Biochemist: The target is an iron-sulfur cluster assembly accessory protein from a Gammaproteobacteria bacterium: MLTITADAAAFIRQSAEQGNAQGLSLRVAAQRKESGEIEYAIGFDEATDDDIEFKTADVKVIVSPVYADLLQNCVMDYAEITPGERRIIFMNPNDPAYVPPTNVSGDVPQK

The starting nanobody, numbered sequentially along its chain, is: EVQLVESGGGLVQAGGSLRLSCVASGINFSGNSLAWYRQPPGNERDWVATIGDTLKYYADSVKGRFTVSRDNAKNTLYLQMNSLEPEDTATYYCWDFLNAIWGQGTLVTVSS

Predicted starting complex, target first:
């Protein structure tokens, strides 16, 4: 099951408000590439009869049963990727390209 | 200073075609999930199409008529709109999900 952190949920709600899309659900689509890596396609959309609908961190989410397995135990977060720049990231154990945010290298304070 | 700028909108007769472009500055589109939305006059914003690296996804109302594509070297997102109908009349917005950036929109008017 895909989950969304509180920081990511706040960012998503703000983005929906800015785009006048508050009445829509967050569609999270995924596909495994030939490399084995997972690509995502995300947007605000209306649910169809075939969609799996759920709520996480007060965000309505829709996914298709066709790719739902690719999102198992995936966590969507909103994190700083470079100094002063934050973006949505996917911490997905099903994706071999997954690189978790880390504070162990000399780039980030240990505490 | 990240910006998305749409262009290519205009007035077209039903059955006609338009190609929209969305050019990004300040970011690299490669690896981003990008989408097109539209807001018809007096209505809520509707999803139109989404593109990842290779995955393309369309609203049922536009499937078969619209084609989303991207050119990462030009940092540009495209929407080819064919067989336009009056119901396609809307302001079209591009959206970069990972950076949470909306474009300012380009108006498409389809006359009967």
């Amino acid at each position: 099951m895909l989950t969304i952190t509180a920081d990511a949920a706040a960012f998503i709600r703000q983005s929906a408000e800015q785009g006048n899309a508050q009445g829509l659900s967050l569609r999270v689509a995924a596909q495994r590439k030939e490399s084995g890596e997972i690509e995502y396609a995300i947007g605000f959309d209306e649910a169809t009869d075939d969609d799996i609908e759920f709520k996480t961190a007060d965000v309505k989410v829709i996914v298709s049963p066709v790719y739902a397995d690719l999102l198992q135990n995936c966590v969507m977060d909103y994190a700083e990727i470079t100094p002063g720049e934050r973006r949505i990231i996917f911490m997905n154990p099903n994706d071999p390209a997954y690189v978790p945010p880390t504070n162990v290298s000399g780039d980030v304070p240990q505490k | 200073e990240v910006q998305l700028v749409e262009s290519g909108g205009g007035l077209v007769q039903a059955g006609g075609s338009l190609r929209l472009s969305c050019v990004a500055s300040g970011i690299n589109f490669s690896g981003n999930s990008l989408a097109w939305y539209r807001q018809p006059p007096g209505n809520e914003r509707d999803w139109v199409a989404t593109i990842g690296d290779t995955l393309k996804y369309y609203a049922d109302s536009v499937k078969g008529r619209f084609t989303v594509s991207r050119d990462n070297a030009k940092n540009t997102l495209y929407l080819q709109m064919n067989s336009l109908e009056p119901e396609d009349t809307a302001t079209y917005y591009c959206w970069d999900f990972l950076n949470a950036i909306w474009g300012q929109g380009t108006l498409v008017t389809v006359s009967s």

Structural biologist: Every structure and every statement about binding here comes from computation, not from measurement.

Biochemist: The first round changes the binder's CDR3 with F97Y. What happens?

Structural biologist: Predicted affinity falls. F97 rests against the target's I12, I42 and I88, and with tyrosine the complex cannot be placed reliably. A hydroxyl is probably costly to bury among three isoleucines.

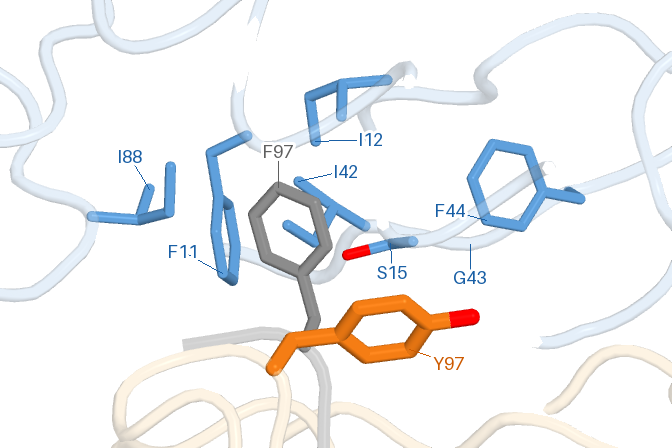
F97Y near target I12, I42 and I88, with the old side chain gray, the new one orange and target residues blue. Here and below, any dashes link polar atoms that lie close in one sampled model; a bond that most other predictions lack is treated as absent in the text.

Biochemist: What about S33N, in CDR1?

Structural biologist: That lowers predicted affinity. S33 hydrogen-bonds to the backbone of target I42. Asparagine can form such bonds too, but may be too long here; its binding geometry is uncertain.

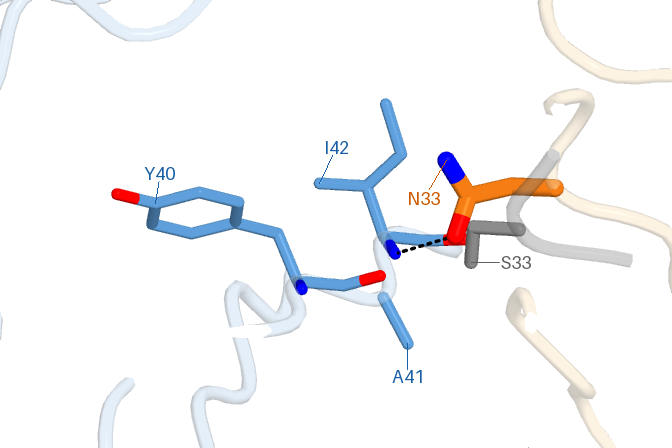
S33N beside target Y40, A41 and I42.

Biochemist: And L98G, in CDR3?

Structural biologist: Predicted affinity holds about level. L98 lies against target I88 and shares a backbone hydrogen bond with it, while glycine only grazes R86. Binder F97 also loses I88. New contacts may compensate: the binder's S30 backbone bonds to target R87, and its L55 reaches Y40. The starting design remains the current lead.

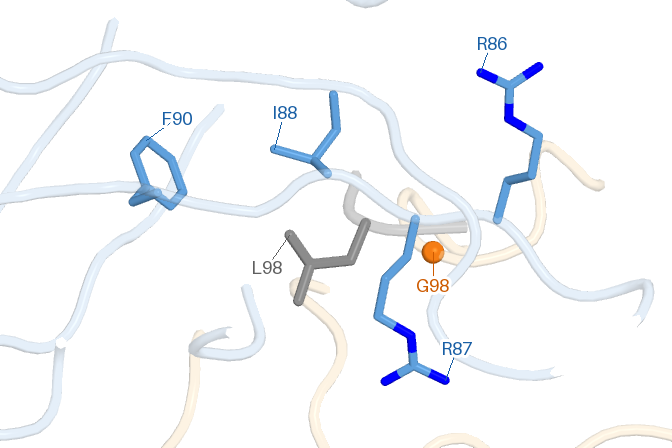
L98G with target R86, R87, I88 and F90.

Biochemist: How does L55A in CDR2 fare?

Structural biologist: Predicted affinity falls sharply. L55 covers target A29, Q31, E39 and A41, and its backbone bonds to E39. The variant has no dependable pose, but a lone methyl group presumably leaves much of that surface uncovered.

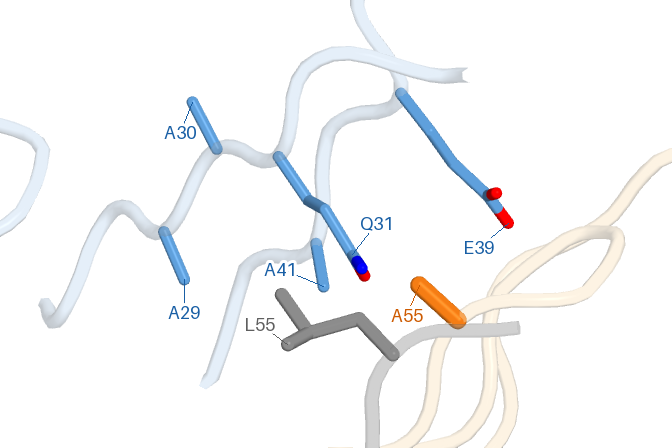
L55A facing target A29, Q31, E39 and A41.

Biochemist: Back in CDR1, what does N32I do?

Structural biologist: It brings predicted affinity down. N32 only brushes target R87, and the isoleucine version is not placed with confidence, so the contacts don't explain the loss.

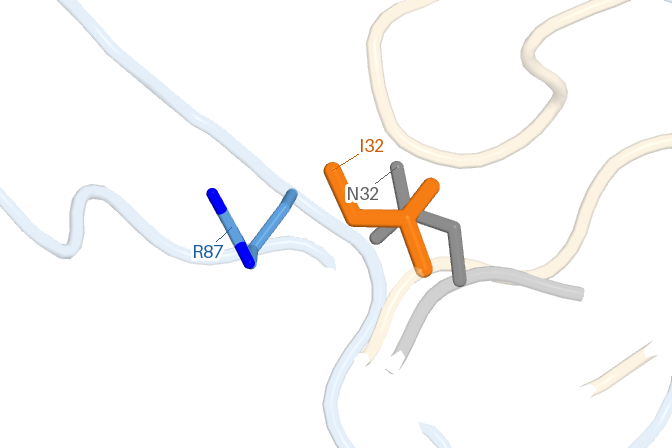
N32I next to target R87.

Biochemist: What comes of L55Y?

Structural biologist: A fall in predicted affinity, though smaller than with alanine. No trustworthy arrangement emerges. A rigid ring may fit poorly where leucine nestles between target A29 and A41, while still offering some nonpolar surface.

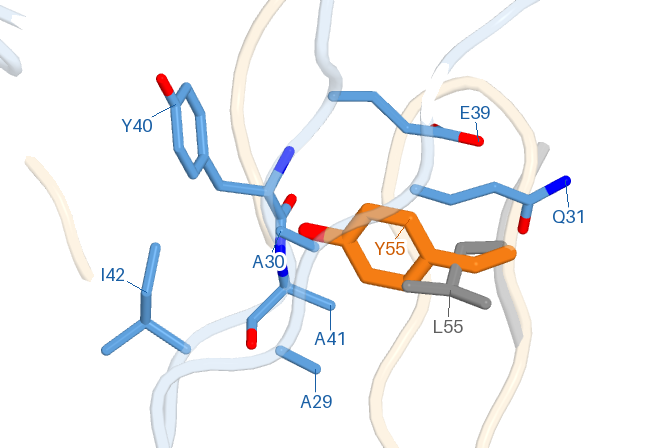
L55Y laid onto the earlier design's pose, near target A29, Q31, E39 and A41.

Biochemist: This round pairs S33I with L98E. The result?

Structural biologist: Predicted affinity drops, and the pose is uncertain. Isoleucine removes the hydroxyl that bonds to target I42, and glutamate puts a charge where leucine meets I88. Either or both could be responsible.

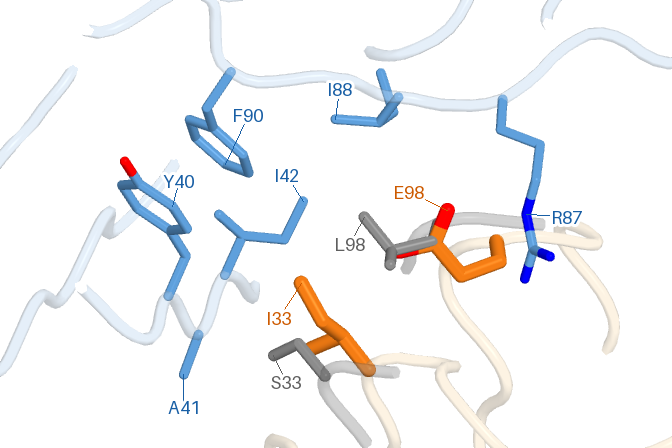
S33I and L98E with target I42, R87, I88 and F90.

Biochemist: What about G52D, in CDR2?

Structural biologist: Predicted affinity falls a long way. G52 lightly contacts target E39, Y40 and A41. There is no reliable structure to inspect, but aspartate could crowd that strand, repel E39 or strain the binder's loop.

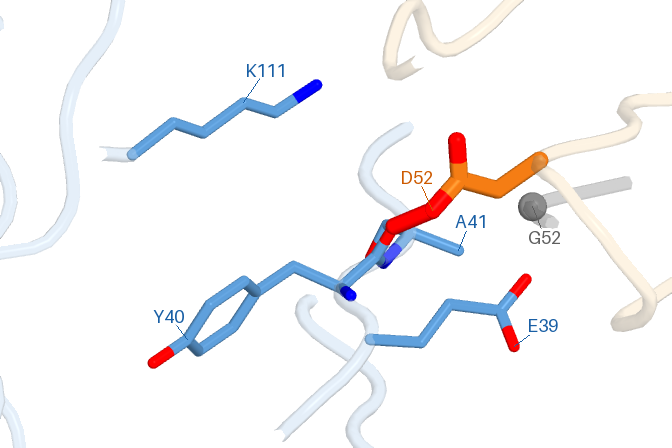
G52D beside target E39, Y40 and A41.

Biochemist: And L55K?

Structural biologist: Predicted affinity plunges, with no convincing pose. Lysine might in principle pair with target E39, but it also brings charge to the surface leucine covers at A29 and A41. Together with alanine and tyrosine, this suggests a need for a medium-sized nonpolar side chain.

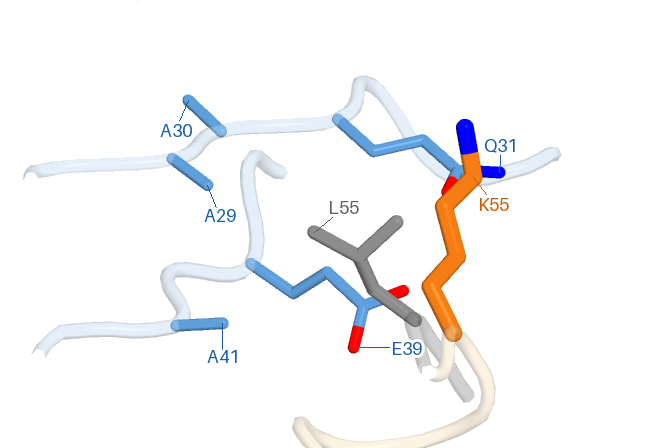
L55K laid onto the earlier design's pose, near target A29, Q31, E39 and A41.

Biochemist: How does A100F in CDR3 do?

Structural biologist: It reduces predicted affinity. A100 sits against F11 on a target helix. The variant's placement is doubtful, but the gap may suit a methyl group and be too tight for a ring.

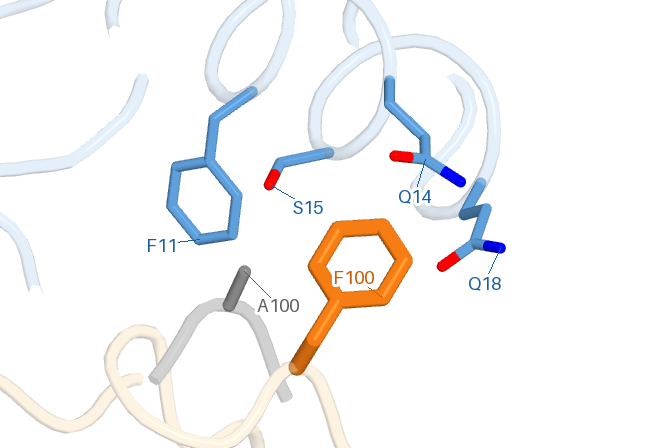
A100F facing target F11, Q14, S15 and Q18.

Biochemist: What does S33L give?

Structural biologist: Predicted affinity falls, without a settled pose. Leucine cannot make serine's side-chain bond to target I42. Since polar asparagine also loses ground, small size probably matters as well.

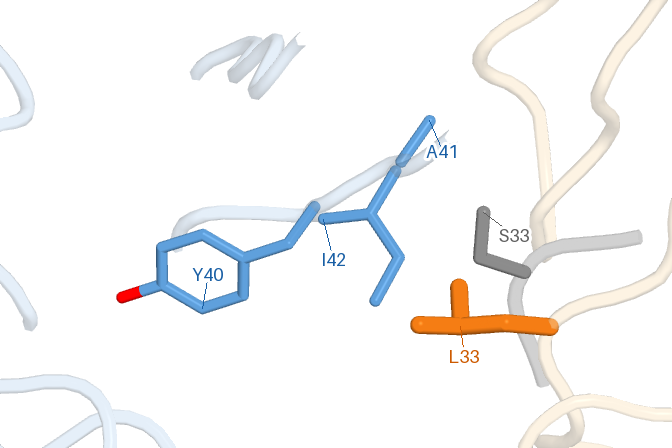
S33L beside target Y40, A41 and I42.

Biochemist: Next is N99Y, in CDR3.

Structural biologist: Predicted affinity rises. N99 merely skims target F11 and R87, whereas tyrosine lies against E85 and R87 and hydrogen-bonds to E85. Binder S33 also settles against I42. A broad ring with a polar tip seems well matched to these long, charged side chains. This becomes the current lead.

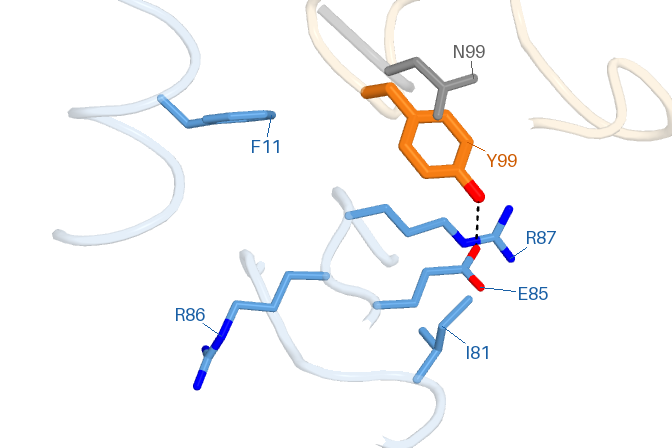
N99Y with target F11, E85 and R87.

Biochemist: On that background, what about L98F?

Structural biologist: Predicted affinity is essentially unchanged. Phenylalanine keeps leucine's contacts with target R87 and I88, including the backbone bond, and adds F90. The extra contact brings no clear benefit, so the current lead keeps leucine.

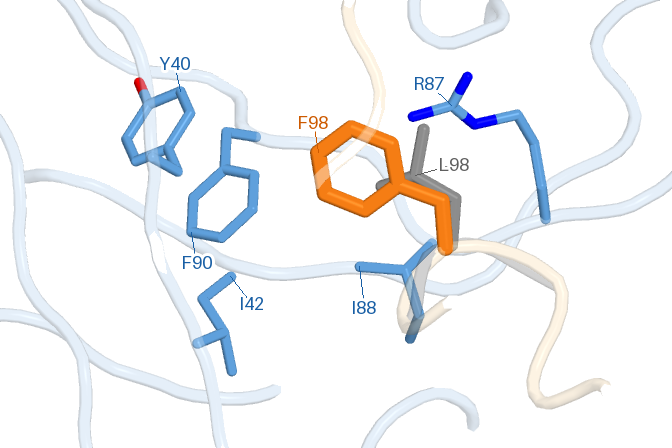
L98F with target R87, I88 and F90.

Biochemist: And W95H, at the start of CDR3?

Structural biologist: Predicted affinity rises sharply. Tryptophan leans on target F44, while the smaller histidine hydrogen-bonds to S15. Binder W102 now meets F44, L98 reaches F90, and Y57 trades its contacts with A29 and A41 for a hydrogen bond to R27. I infer that less bulk and a new polar partner let the surfaces seat better. The current lead now carries N99Y and W95H.

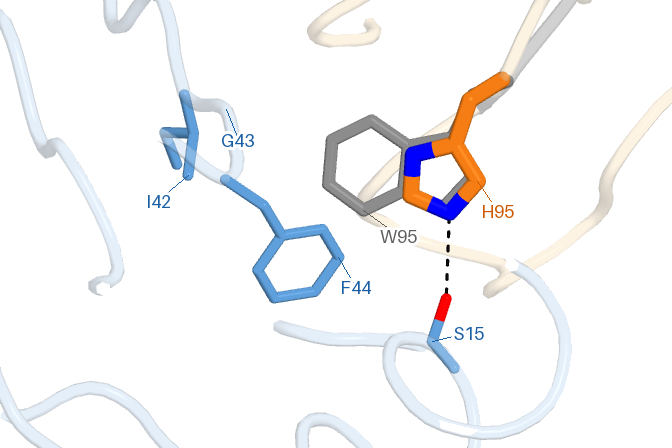
W95H near target S15, I42, G43 and F44.

Biochemist: What happens with Y57F in CDR2 together with L98N?

Structural biologist: Predicted affinity falls. Without its hydroxyl, binder residue 57 loses the bond to target R27 and shifts onto A29 and A41. N98 bonds to the I88 backbone but gives up leucine's packing against R87, I88 and F90. Binder N32 gains a bond to R87, apparently too little to compensate. Neither change can be singled out, and neither is kept.

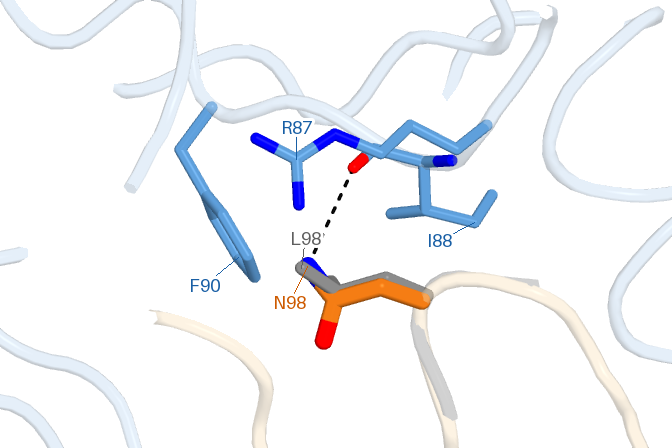
L98N with target R87, I88 and F90.

Biochemist: And T50S in CDR2 together with L98Y?

Structural biologist: Predicted affinity goes up. T50 presses against target A41 and I42; serine keeps A41 and hydrogen-bonds to the I42 backbone. Y98 preserves leucine's contacts with R87, I88 and F90, while binder Y57 loses its bond to R27. The new backbone bond may help, but the credit cannot be divided between the changes. Both join the current lead.

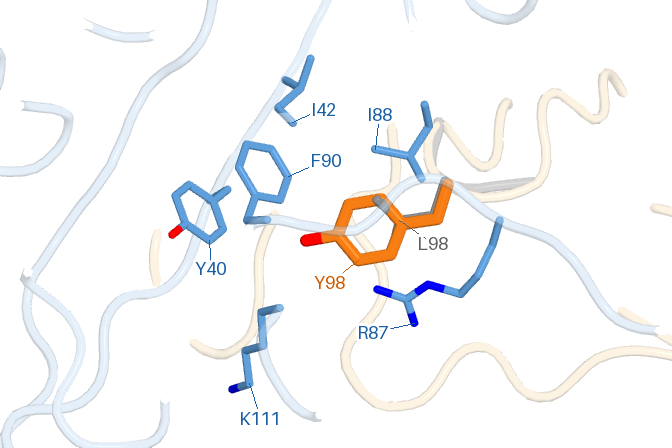
L98Y with target R87, I88 and F90.

Biochemist: Which design is best overall?

Structural biologist: The one carrying T50S, W95H, L98Y and N99Y. Its predicted affinity is far above the start's, and its interface is modelled with confidence: EVQLVESGGGLVQAGGSLRLSCVASGINFSGNSLAWYRQPPGNERDWVASIGDTLKYYADSVKGRFTVSRDNAKNTLYLQMNSLEPEDTATYYCHDFYYAIWGQGTLVTVSS

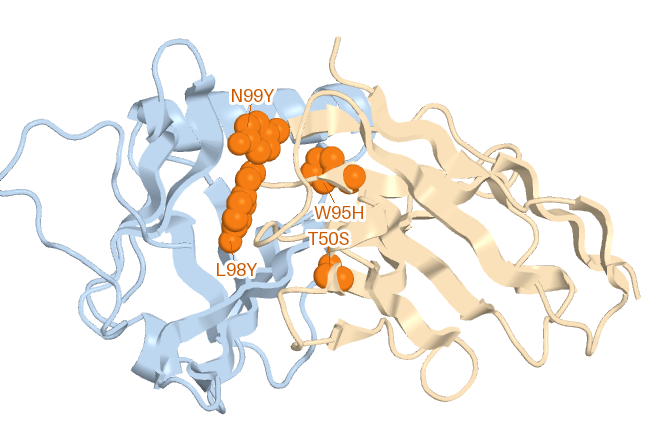
The final complex, with the target pale blue, the binder pale orange and side chains that differ from the start as orange spheres.

Biochemist: So what does this target want from a binder?

Structural biologist: The predictions favor hydrogen bonds along the target strand from E39 to F44, supplied by binder S33, Y37, S50, D53, T54 and L55, with D53 also forming a salt bridge to target K33. Near that strand, they favor keeping serine at binder position 33 and glycine at 52.

They also favor two closely fitted nonpolar side chains: binder L55 over target A29 and A41, and F97 among I12, L26, I42, M76 and I88. Binder position 95 does best with histidine facing target S15, and 99 with tyrosine against E85 and R87. Position 98 is more forgiving, accepting glycine or phenylalanine with little predicted change, though glutamate and asparagine appear only in pairs that lose ground.

The changes to avoid, by these predictions, are extra bulk at binder 33 or 100, isoleucine at 32, aspartate at 52, a hydroxyl on the ring at 97, and shrinking, enlarging or charging the side chain at 55.